# Side-chain choices for a minibinder against DNA polymerase III subunit delta

Target, DNA polymerase III subunit delta from Alphaproteobacteria: MAAEPGDIPIARQTVDLAGQGDAERVLLDAYRSGRLPHAWLITGPRGIGKATLAYRFARFLLAEGAGADPGLFGAKLPPESLAVSADSSVFRRVAAASHPDLFAVERRYDDKRDRLRSEIVVDDVRDLGQFLHLTPAEGGWRVAVIDSADEMNRNSTNAVLKLLEEPPKRAVLLMVSHAPGGLLPTIRSRCRKLPLKSLGEADLAALLRRHAPDLDDGERQALARLSEGSIGRALELAAAGGLDLYRDLIGLFAQLPQLDPVAAHKFADRFGRKGQENAFATAANLMAWWLGRAVRAGATGRVPPEVVPGEAALAHRLIAAAGGDRRGLDRWLDLWDKVARLVDRAEGANLDRKLVFLNALFGLEAAARG

Starting minibinder, 65 residues: MSQEELFEELVEELEELLVEAKRRGMSEMEFFIETMKKVARANAGIEMFPEVQEAVHEFLRRFRE

Predicted structure:
Amino acid sequence: MAAEPGDIPIARQTVDLAGQGDAERVLLDAYRSGRLPHAWLITGPRGIGKATLAYRFARFLLAEGAGADPGLFGAKLPPESLAVSADSSVFRRVAAASHPDLFAVERRYDDKRDRLRSEIVVDDVRDLGQFLHLTPAEGGWRVAVIDSADEMNRNSTNAVLKLLEEPPKRAVLLMVSHAPGGLLPTIRSRCRKLPLKSLGEADLAALLRRHAPDLDDGERQALARLSEGSIGRALELAAAGGLDLYRDLIGLFAQLPQLDPVAAHKFADRFGRKGQENAFATAANLMAWWLGRAVRAGATGRVPPEVVPGEAALAHRLIAAAGGDRRGLDRWLDLWDKVARLVDRAEGANLDRKLVFLNALFGLEAAARG
Amino acid sequence: MSQEELFEELVEELEELLVEAKRRGMSEMEFFIETMKKVARANAGIEMFPEVQEAVHEFLRRFRE
């Protein structure tokens, strides 16, 4: 039983990819050269479209192979883009995870723990290897996708290395990674690296116009700033009411160093109810995110652009109240680490989320008073 | 101090708070807030948080009696 998809579009079902035109051109040019590399390592931070690009190219390759009807000779032009119509058989079969010439590997859902496994199942990588060795009936392109290579163990990695050493004809392996430095050098050296960049605020706002049309332009800009170049983070925040949570958090922080305990209790009380796991995770991560930005601002003297009006003045005031010395900054660093660790533990254990959040808020008050 | 020792100190502080709360007629909300402020300051933190939350629930129950 697959986990509920949540609010993020599934990569194999996504028609459009924004902000990665340079990477699309690299892939298209490589295909048109007649010497397409057999393995690609698509890299970059989480949530910027790596898996979406992998499936976009997979559909393109499958469509190029499927369209090889000899009776269409005079109508086939060199491709000008990677796009494949959402109405095509290839698109629909990839979207349904049912294309016979596509084998995709990712972490499986763990029913016992109600979450994704921590690693890719080794047997799936072995099946991928056998898939690439076997010839489909039509003799077209075979495409394998590994999302993500970061989650392969040693046995899975060794299986992939064998494929990279002797690649089958008309087969392409597409691997996605957010932390390529942790991959074996032998994997990295045998793949064409394709780095994707984080999206700018304008590109994010444009994507949010399409994917979250009910928001106004100001809300989209604020979410883009919170999202640090990640469309996945932007959509998660939008779905979780992250901007409202952030505004509420900043409102509490504005009371420092004397937090209104009734307001703090009321804010945290929402997280004690069932079904509030996403709101808790969002608010806790936003608090940790803000603390990290405040600490960096104190260390560098630069305050980042505002998401909520008055936020820059608040950060300046709190940092100045700490005296601008190393001891004040160290207290904020310690709090930041403590908050992040408690949040991680609360999500992995059955902790009382209201108490966790109140502990963090009153800890912040204690740190602000010095 | 070990996390266990910090937790034991927290429990002693909560015993004292409970006595004072009943003597002064604190509301349940006031008692809960003062409890959580002591928890936040105690540094009996991440490793012992399951025990901390059980202690908070137990002291709230005792406050109601």
């Amino acid at each position: 039983m697959a986990a509920e998809p949540g609010d993020i579009p599934i990569a194999r079902q996504t028609v459009d990819l924004a902000g990665q035109g340079d990477a699309e051109r690299v892939l298209l040019d490589a295909y048109r050269s007649g010497r397409l590399p057999h393995a690609w390592l698509i890299t970059g931070p989480r949530g910027i479209g790596k898996a979406t690009l992998a499936y976009r190219f997979a559909r393109f390759l499958l469509a190029e192979g499927a369209g090889a009807d000899p009776g269409l000779f005079g109508a086939k032009l060199p491709p000008e883009s990677l796009a494949v119509s959402a109405d095509s058989s290839v698109f629909r079969r990839v979207a349904a995870a049912s294309h016979p010439d596509l084998f995709a590997v990712e972490r499986r859902y763990d029913d016992k723990r109600d979450r994704l496994r921590s690693e890719i199942v080794v047997d799936d990588v072995r099946d991928l290897g056998q898939f690439l060795h076997l010839t489909p009936a039509e003799g077209g392109w075979r495409v394998a996708v590994i999302d993500s290579a970061d989650e392969m163990n040693r046995n899975s990695t060794n299986a992939v290395l064998k494929l990279l050493e002797e690649p089958p004809k008309r087969a392409v392996l597409l691997m996605v990674s957010h932390a390529p430095g942790g991959l074996l050098p032998t994997i990295r050296s045998r793949c064409r690296k394709l780095p994707l960049k984080s999206l700018g605020e304008a590109d994010l706002a444009a994507l949010l116009r399409r994917h979250a049309p009910d928001l106004d332009d100001g809300e989209r800009q604020a979410l883009a700033r919170l999202s640090e170049g990640s469309i996945g983070r932007a959509l998660e925040l939008a779905a979780a009411g992250g901007l409202d949570l952030y505004r509420d958090l900043i409102g509490l922080f504005a009371q420092l160093p004397q937090l209104d305990p009734v307001a703090a209790h009321k804010f945290a009380d929402r997280f004690g109810r069932k079904g509030q796991e996403n709101a808790f995770a969002t608010a806790a991560n936003l608090m940790a995110w803000w603390l990290g930005r405040a600490v960096r601002a104190g260390a560098t003297g630069r305050v980042p652009p505002e998401v909520v009006p008055g936020e820059a003045a608040l950060a300046h005031r709190l940092i100045a109240a700490a005296g601008g010395d190393r001891r004040g900054l160290d207290r904020w660093l310690d709090l930041w680490d403590k908050v992040a660790r408690l949040v991680d533990r609360a999500e992995g254990a059955n902790l009382d989320r209201k108490l966790v959040f109140l502990n963090a808020l009153f800890g912040l008050e204690a740190a602000a008073r010095g | 101090m070990s996390q266990e020792e910090l937790f034991e100190e927290l429990v002693e502080e909560l015993e004292e708070l409970l006595v004072e709360a009943k003597r002064r007629g604190m509301s349940e909300m006031e008692f809960f807030i003062e409890t959580m402020k002591k928890v936040a300051r105690a540094n009996a933190g991440i490793e012992m948080f399951p025990e901390v939350q059980e202690a908070v629930h137990e002291f709230l129950r005792r406050f109601r009696e």

The target site is mostly helical. Its nonpolar surface includes P261, L342, L351, L355, V356, L358 and F362, alongside polar H265 and N359, acidic D352, and basic K338, R341 and R345. The binder faces it with helices 2 and 3.

Every structure and outcome here is computed, and none comes from a binding measurement. Each round makes one edit to the parent sequence, the best binder so far.

## Round 1

What does M to L at position 36 do?

Prediction: It scores far below the parent sequence and is dropped. On helix 2, binder M36 nestles against target L355, L358, N359 and F362, whereas the variant has no reliable placement. Leucine is also nonpolar, so its shorter, branched shape may be the problem.

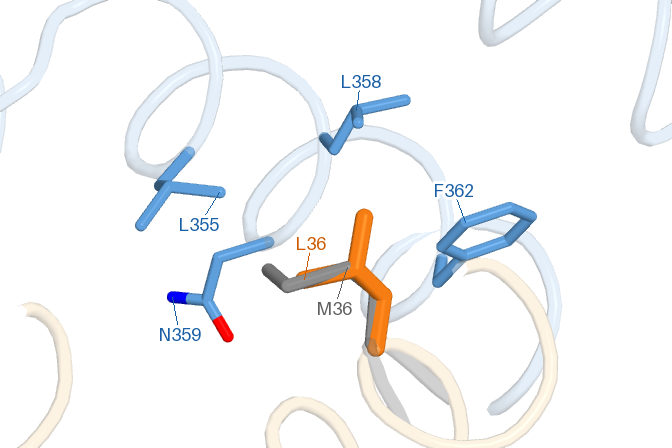
M to L at position 36, overlaid on the parent pose, with the old side chain gray, the new one orange, and target L355, L358, N359 and F362 blue. The close-ups each come from a single predicted structure, whose polar contacts are dashed; a bond that most other predictions lack is treated as absent in the text.

## Round 2

How does M to D at position 36 fare?

Prediction: It is far inferior by the score, and its binding mode is uncertain. Aspartate would probably bury a charge among the target's nonpolar side chains. Both replacements suggest a need for methionine's flexible, nonpolar reach, and M36 stays.

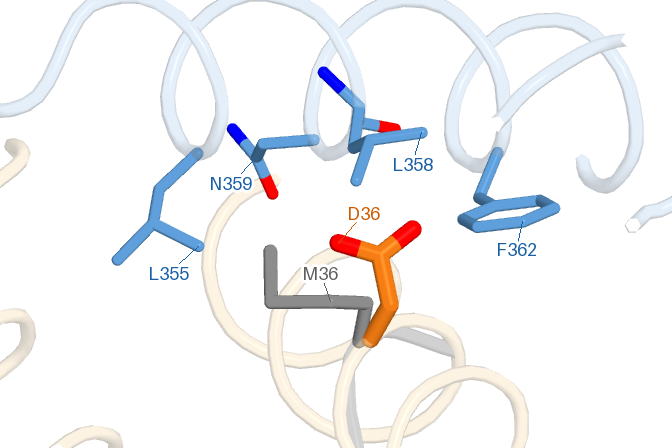
M to D at position 36, overlaid on the parent pose beside target L355, L358, N359 and F362.

## Round 3

What follows from A to W at position 40?

Prediction: The variant scores far below the parent sequence, so A40 remains. Its methyl group rests against target F362, where a bulky indole may not fit. No dependable arrangement emerges with tryptophan.

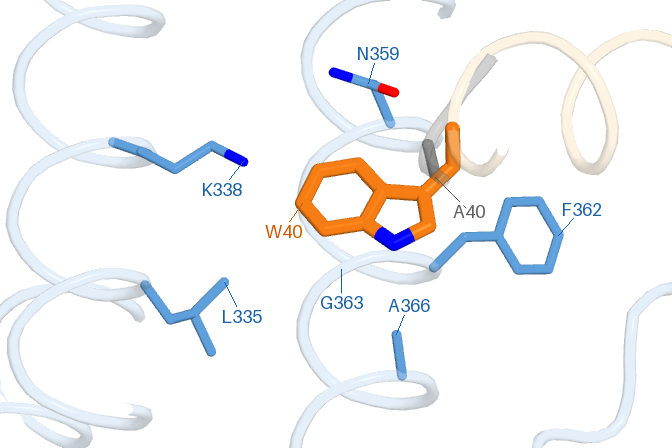
A to W at position 40, with target residues including K338, N359, F362 and G363.

## Round 4

How does M to Y at position 29 compare?

Prediction: It scores above the parent sequence and is carried forward. On helix 2, binder M29 contacts target H265. Tyrosine keeps that contact, reaches target V262 and hydrogen-bonds to the backbone of P261. A ring for packing and a hydroxyl for bonding plausibly explain the gain.

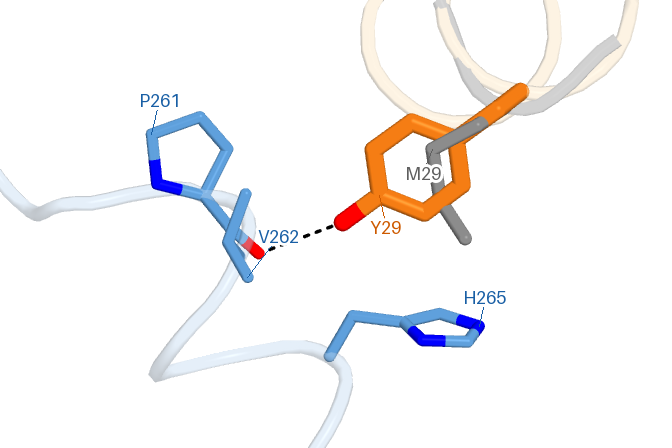
M to Y at position 29, with target P261, V262 and H265.

## Round 5

What happens with A to L at position 40?

Prediction: By the score it is far inferior, and alanine is retained. The contact with target F362 gives way to an uncertain placement. As with tryptophan, crowding seems likely, even though leucine's chemistry suits an aromatic neighbour.

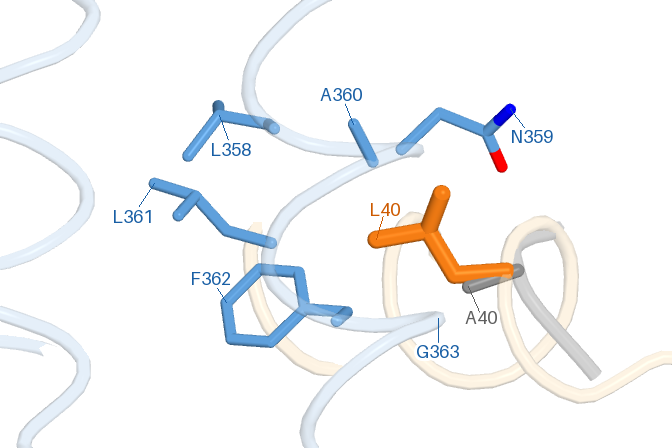
A to L at position 40, overlaid on the parent pose beside target L358 through G363.

## Round 6

What is the effect of H to K at position 57?

Prediction: Lysine scores far below histidine and is set aside. On helix 3, binder H57 hydrogen-bonds to target D352 and lies against L355. The variant cannot be placed reliably, suggesting that a flexible positive charge is no substitute for a compact ring that both bonds and packs.

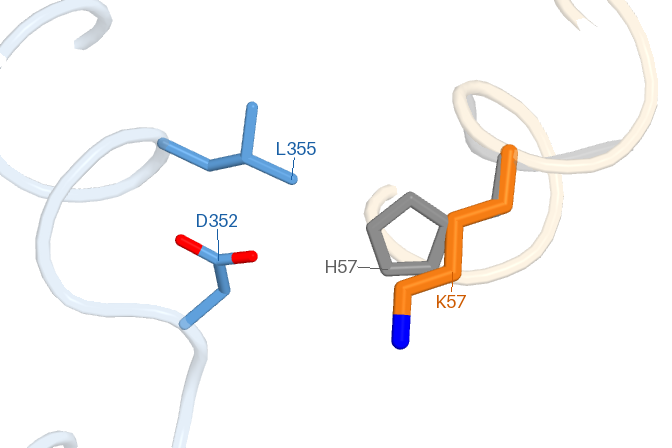
H to K at position 57, with target D352 and L355.

## Round 7

Where does I to D at position 46 rank?

Prediction: It scores far below the parent sequence, which keeps I46. This helix 3 residue leans on target K338 and R341, probably using the hydrocarbon parts of their side chains. Aspartate offers an opposite charge but little nonpolar surface, which may be why the complex becomes poorly defined.

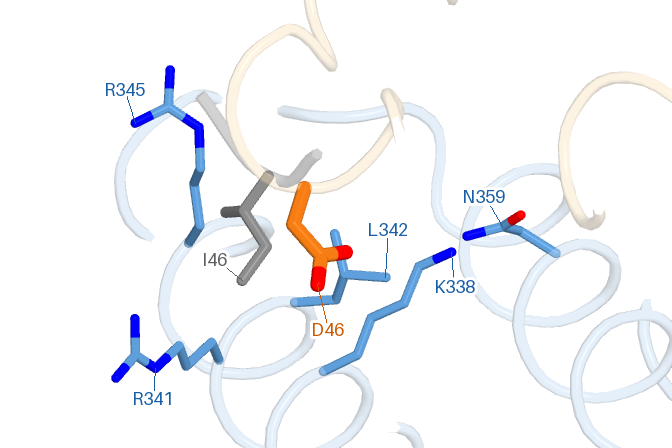
I to D at position 46, overlaid on the parent pose near target K338, R341, L342 and R345.

## Round 8

What does P to A at position 50 do?

Prediction: The two score about level, and the parent sequence stands. On helix 3, binder P50 meets target R345 and L351, while alanine only grazes L351. Proline's extra contact therefore seems to contribute little.

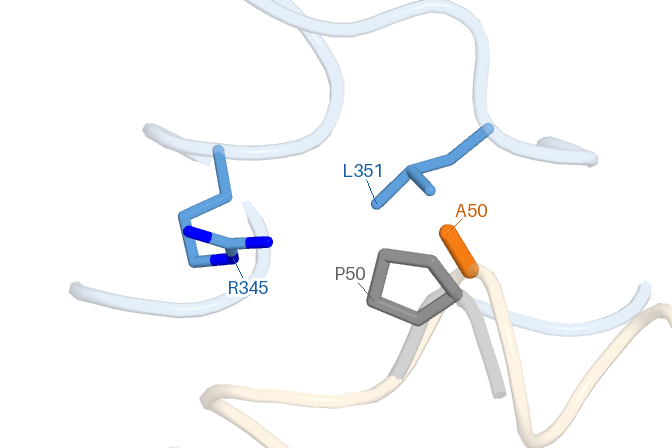
P to A at position 50, with target R345 and L351.

## Round 9

How does P to D at position 50 fare?

Prediction: Aspartate is far inferior by the score, so P50 stays. No trustworthy pose results, despite the nearby target R345. Since alanine is tolerated, a charge beside target L351 is a likelier cause than the loss of proline's ring.

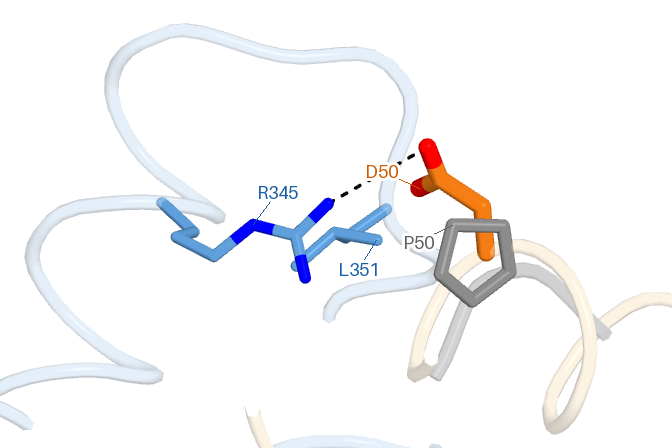
P to D at position 50, with target R345 and L351.

## Round 10

What comes of K to F at position 37?

Prediction: This edit scores far below the parent sequence and is discarded. On helix 2, binder K37 lies against target F362. Two aromatic rings might be expected to pair, yet the variant's placement is unresolved. Lysine's flexibility or charge may matter, but the contacts do not settle this.

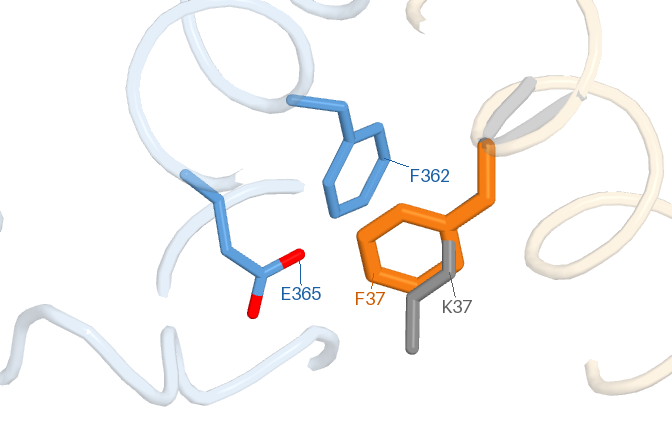
K to F at position 37, overlaid on the parent pose beside target F362 and E365.

## Round 11

How does Q to V at position 53 compare?

Prediction: Valine is far inferior by the score and is not kept. On helix 3, binder Q53 touches target L351 and hydrogen-bonds to the backbone of D352. Valine's side chain cannot make that bond, which may explain why no clear binding mode appears.

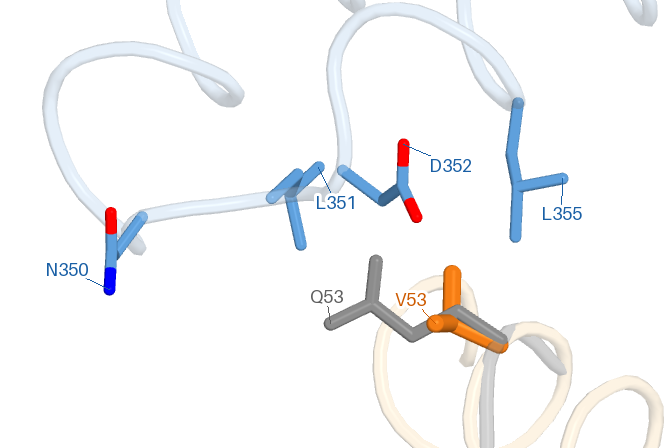
Q to V at position 53, overlaid on the parent pose beside target N350, L351, D352 and L355.

## Round 12

What happens with A to L at position 44?

Prediction: The variant is superior by the score and becomes the parent sequence, with Y29 retained. In a binder loop, A44 has no consistent target contact, and leucine just brushes target K338. Meanwhile binder F49 loses its contact with target L342. These changes do not readily explain the gain.

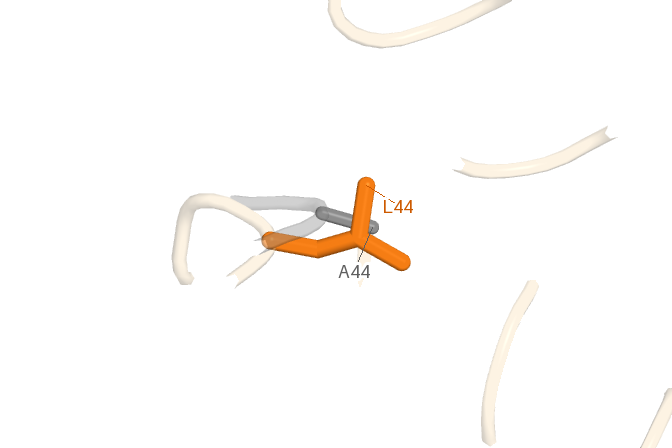
A to L at position 44, with no target residue near enough to be drawn.

## Round 13

What is the effect of Q to Y at position 53?

Prediction: It scores far below the parent sequence, so Q53 remains. The variant's pose is unreliable. Tyrosine can form hydrogen bonds, but its rigid ring probably cannot present the hydroxyl where glutamine's amide meets the backbone of target D352.

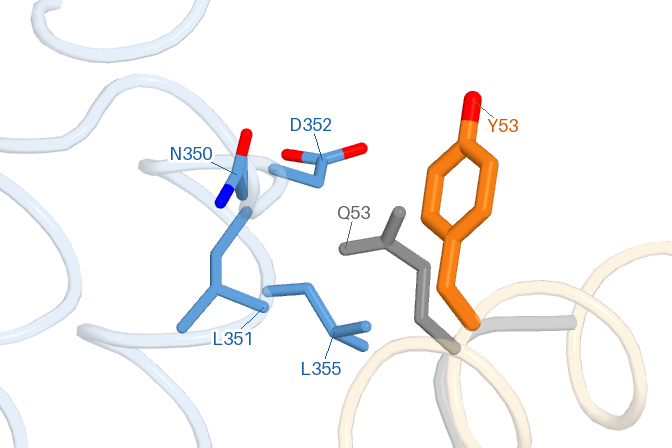
Q to Y at position 53, with target N350, L351, D352 and L355.

## Round 14

Where does Q to R at position 53 rank?

Prediction: By the score, arginine is far inferior, and glutamine stays. Although target D352 is acidic, the added positive charge yields no convincing complex. All three replacements suggest that this target loop suits the length and bonding geometry of glutamine.

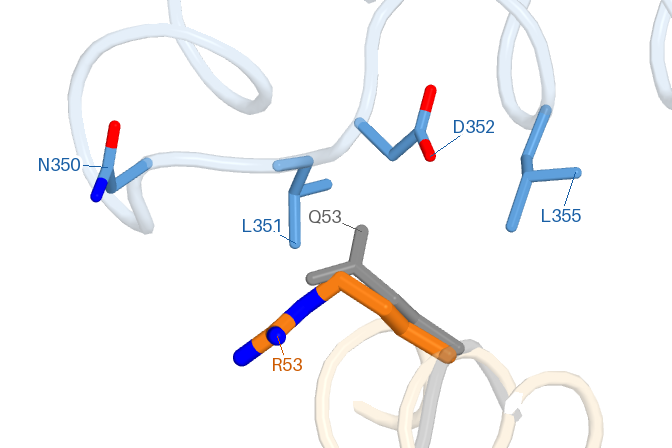
Q to R at position 53, overlaid on the parent pose beside target N350, L351, D352 and L355.

## Round 15

What follows from F to L at position 32?

Prediction: Leucine scores above phenylalanine and is carried forward. On helix 2, binder F32 contacts target H265, K354, L355 and L358, while L32 keeps only L358. Binder F49 also regains target L342. The smaller side chain may let the helices settle better, though the contacts alone do not establish this.

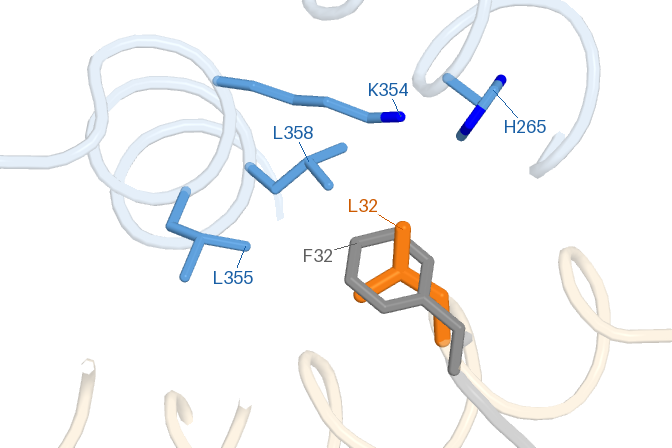
F to L at position 32, with target H265, K354, L355 and L358.

## What this target wants from a binder

The best design overall combines Y29, L32 and L44 and scores far above the start: MSQEELFEELVEELEELLVEAKRRGMSEYEFLIETMKKVARANLGIEMFPEVQEAVHEFLRRFRE

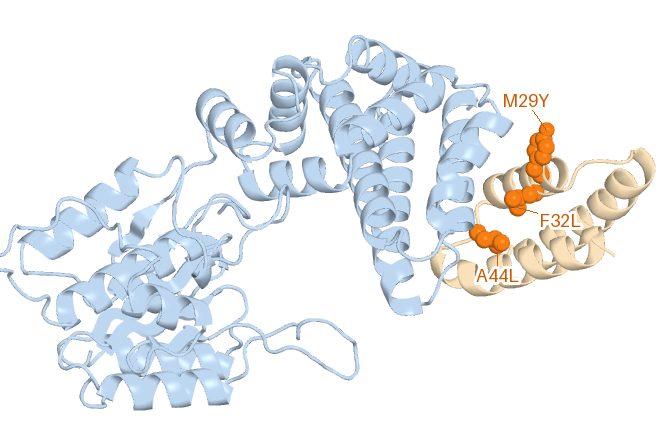
The whole final complex, with the target pale blue, the binder pale orange and side chains that differ from the start as orange spheres.

The predictions favor a nonpolar core. In this confidently modelled complex, binder M36 spans target L355, L358, N359 and F362, while binder F49 meets target L342, L351, L355, V356 and N359. On helix 2, they favor flexible methionine at 36, small alanine at 40, lysine over phenylalanine at 37, and leucine over phenylalanine at 32.

On helix 3, they favor nonpolar I46 against target K338, R341 and L342, with binder Q53 and H57 hydrogen-bonding to target D352. Binder E47 forms a salt bridge with target R345, although no edit tests it or F49. Tyrosine at 29 and leucine at 44 are preferred for less certain reasons: Y29's earlier contacts are absent from the final interface, and L44 bonds to target K338 through backbone.

For predicted binding, avoid leucine at 36, bulk at 40, aspartate at 36, 46 or 50, and trading the hydrogen-bonding side chains at 53 and 57 for ones that merely offer a complementary charge.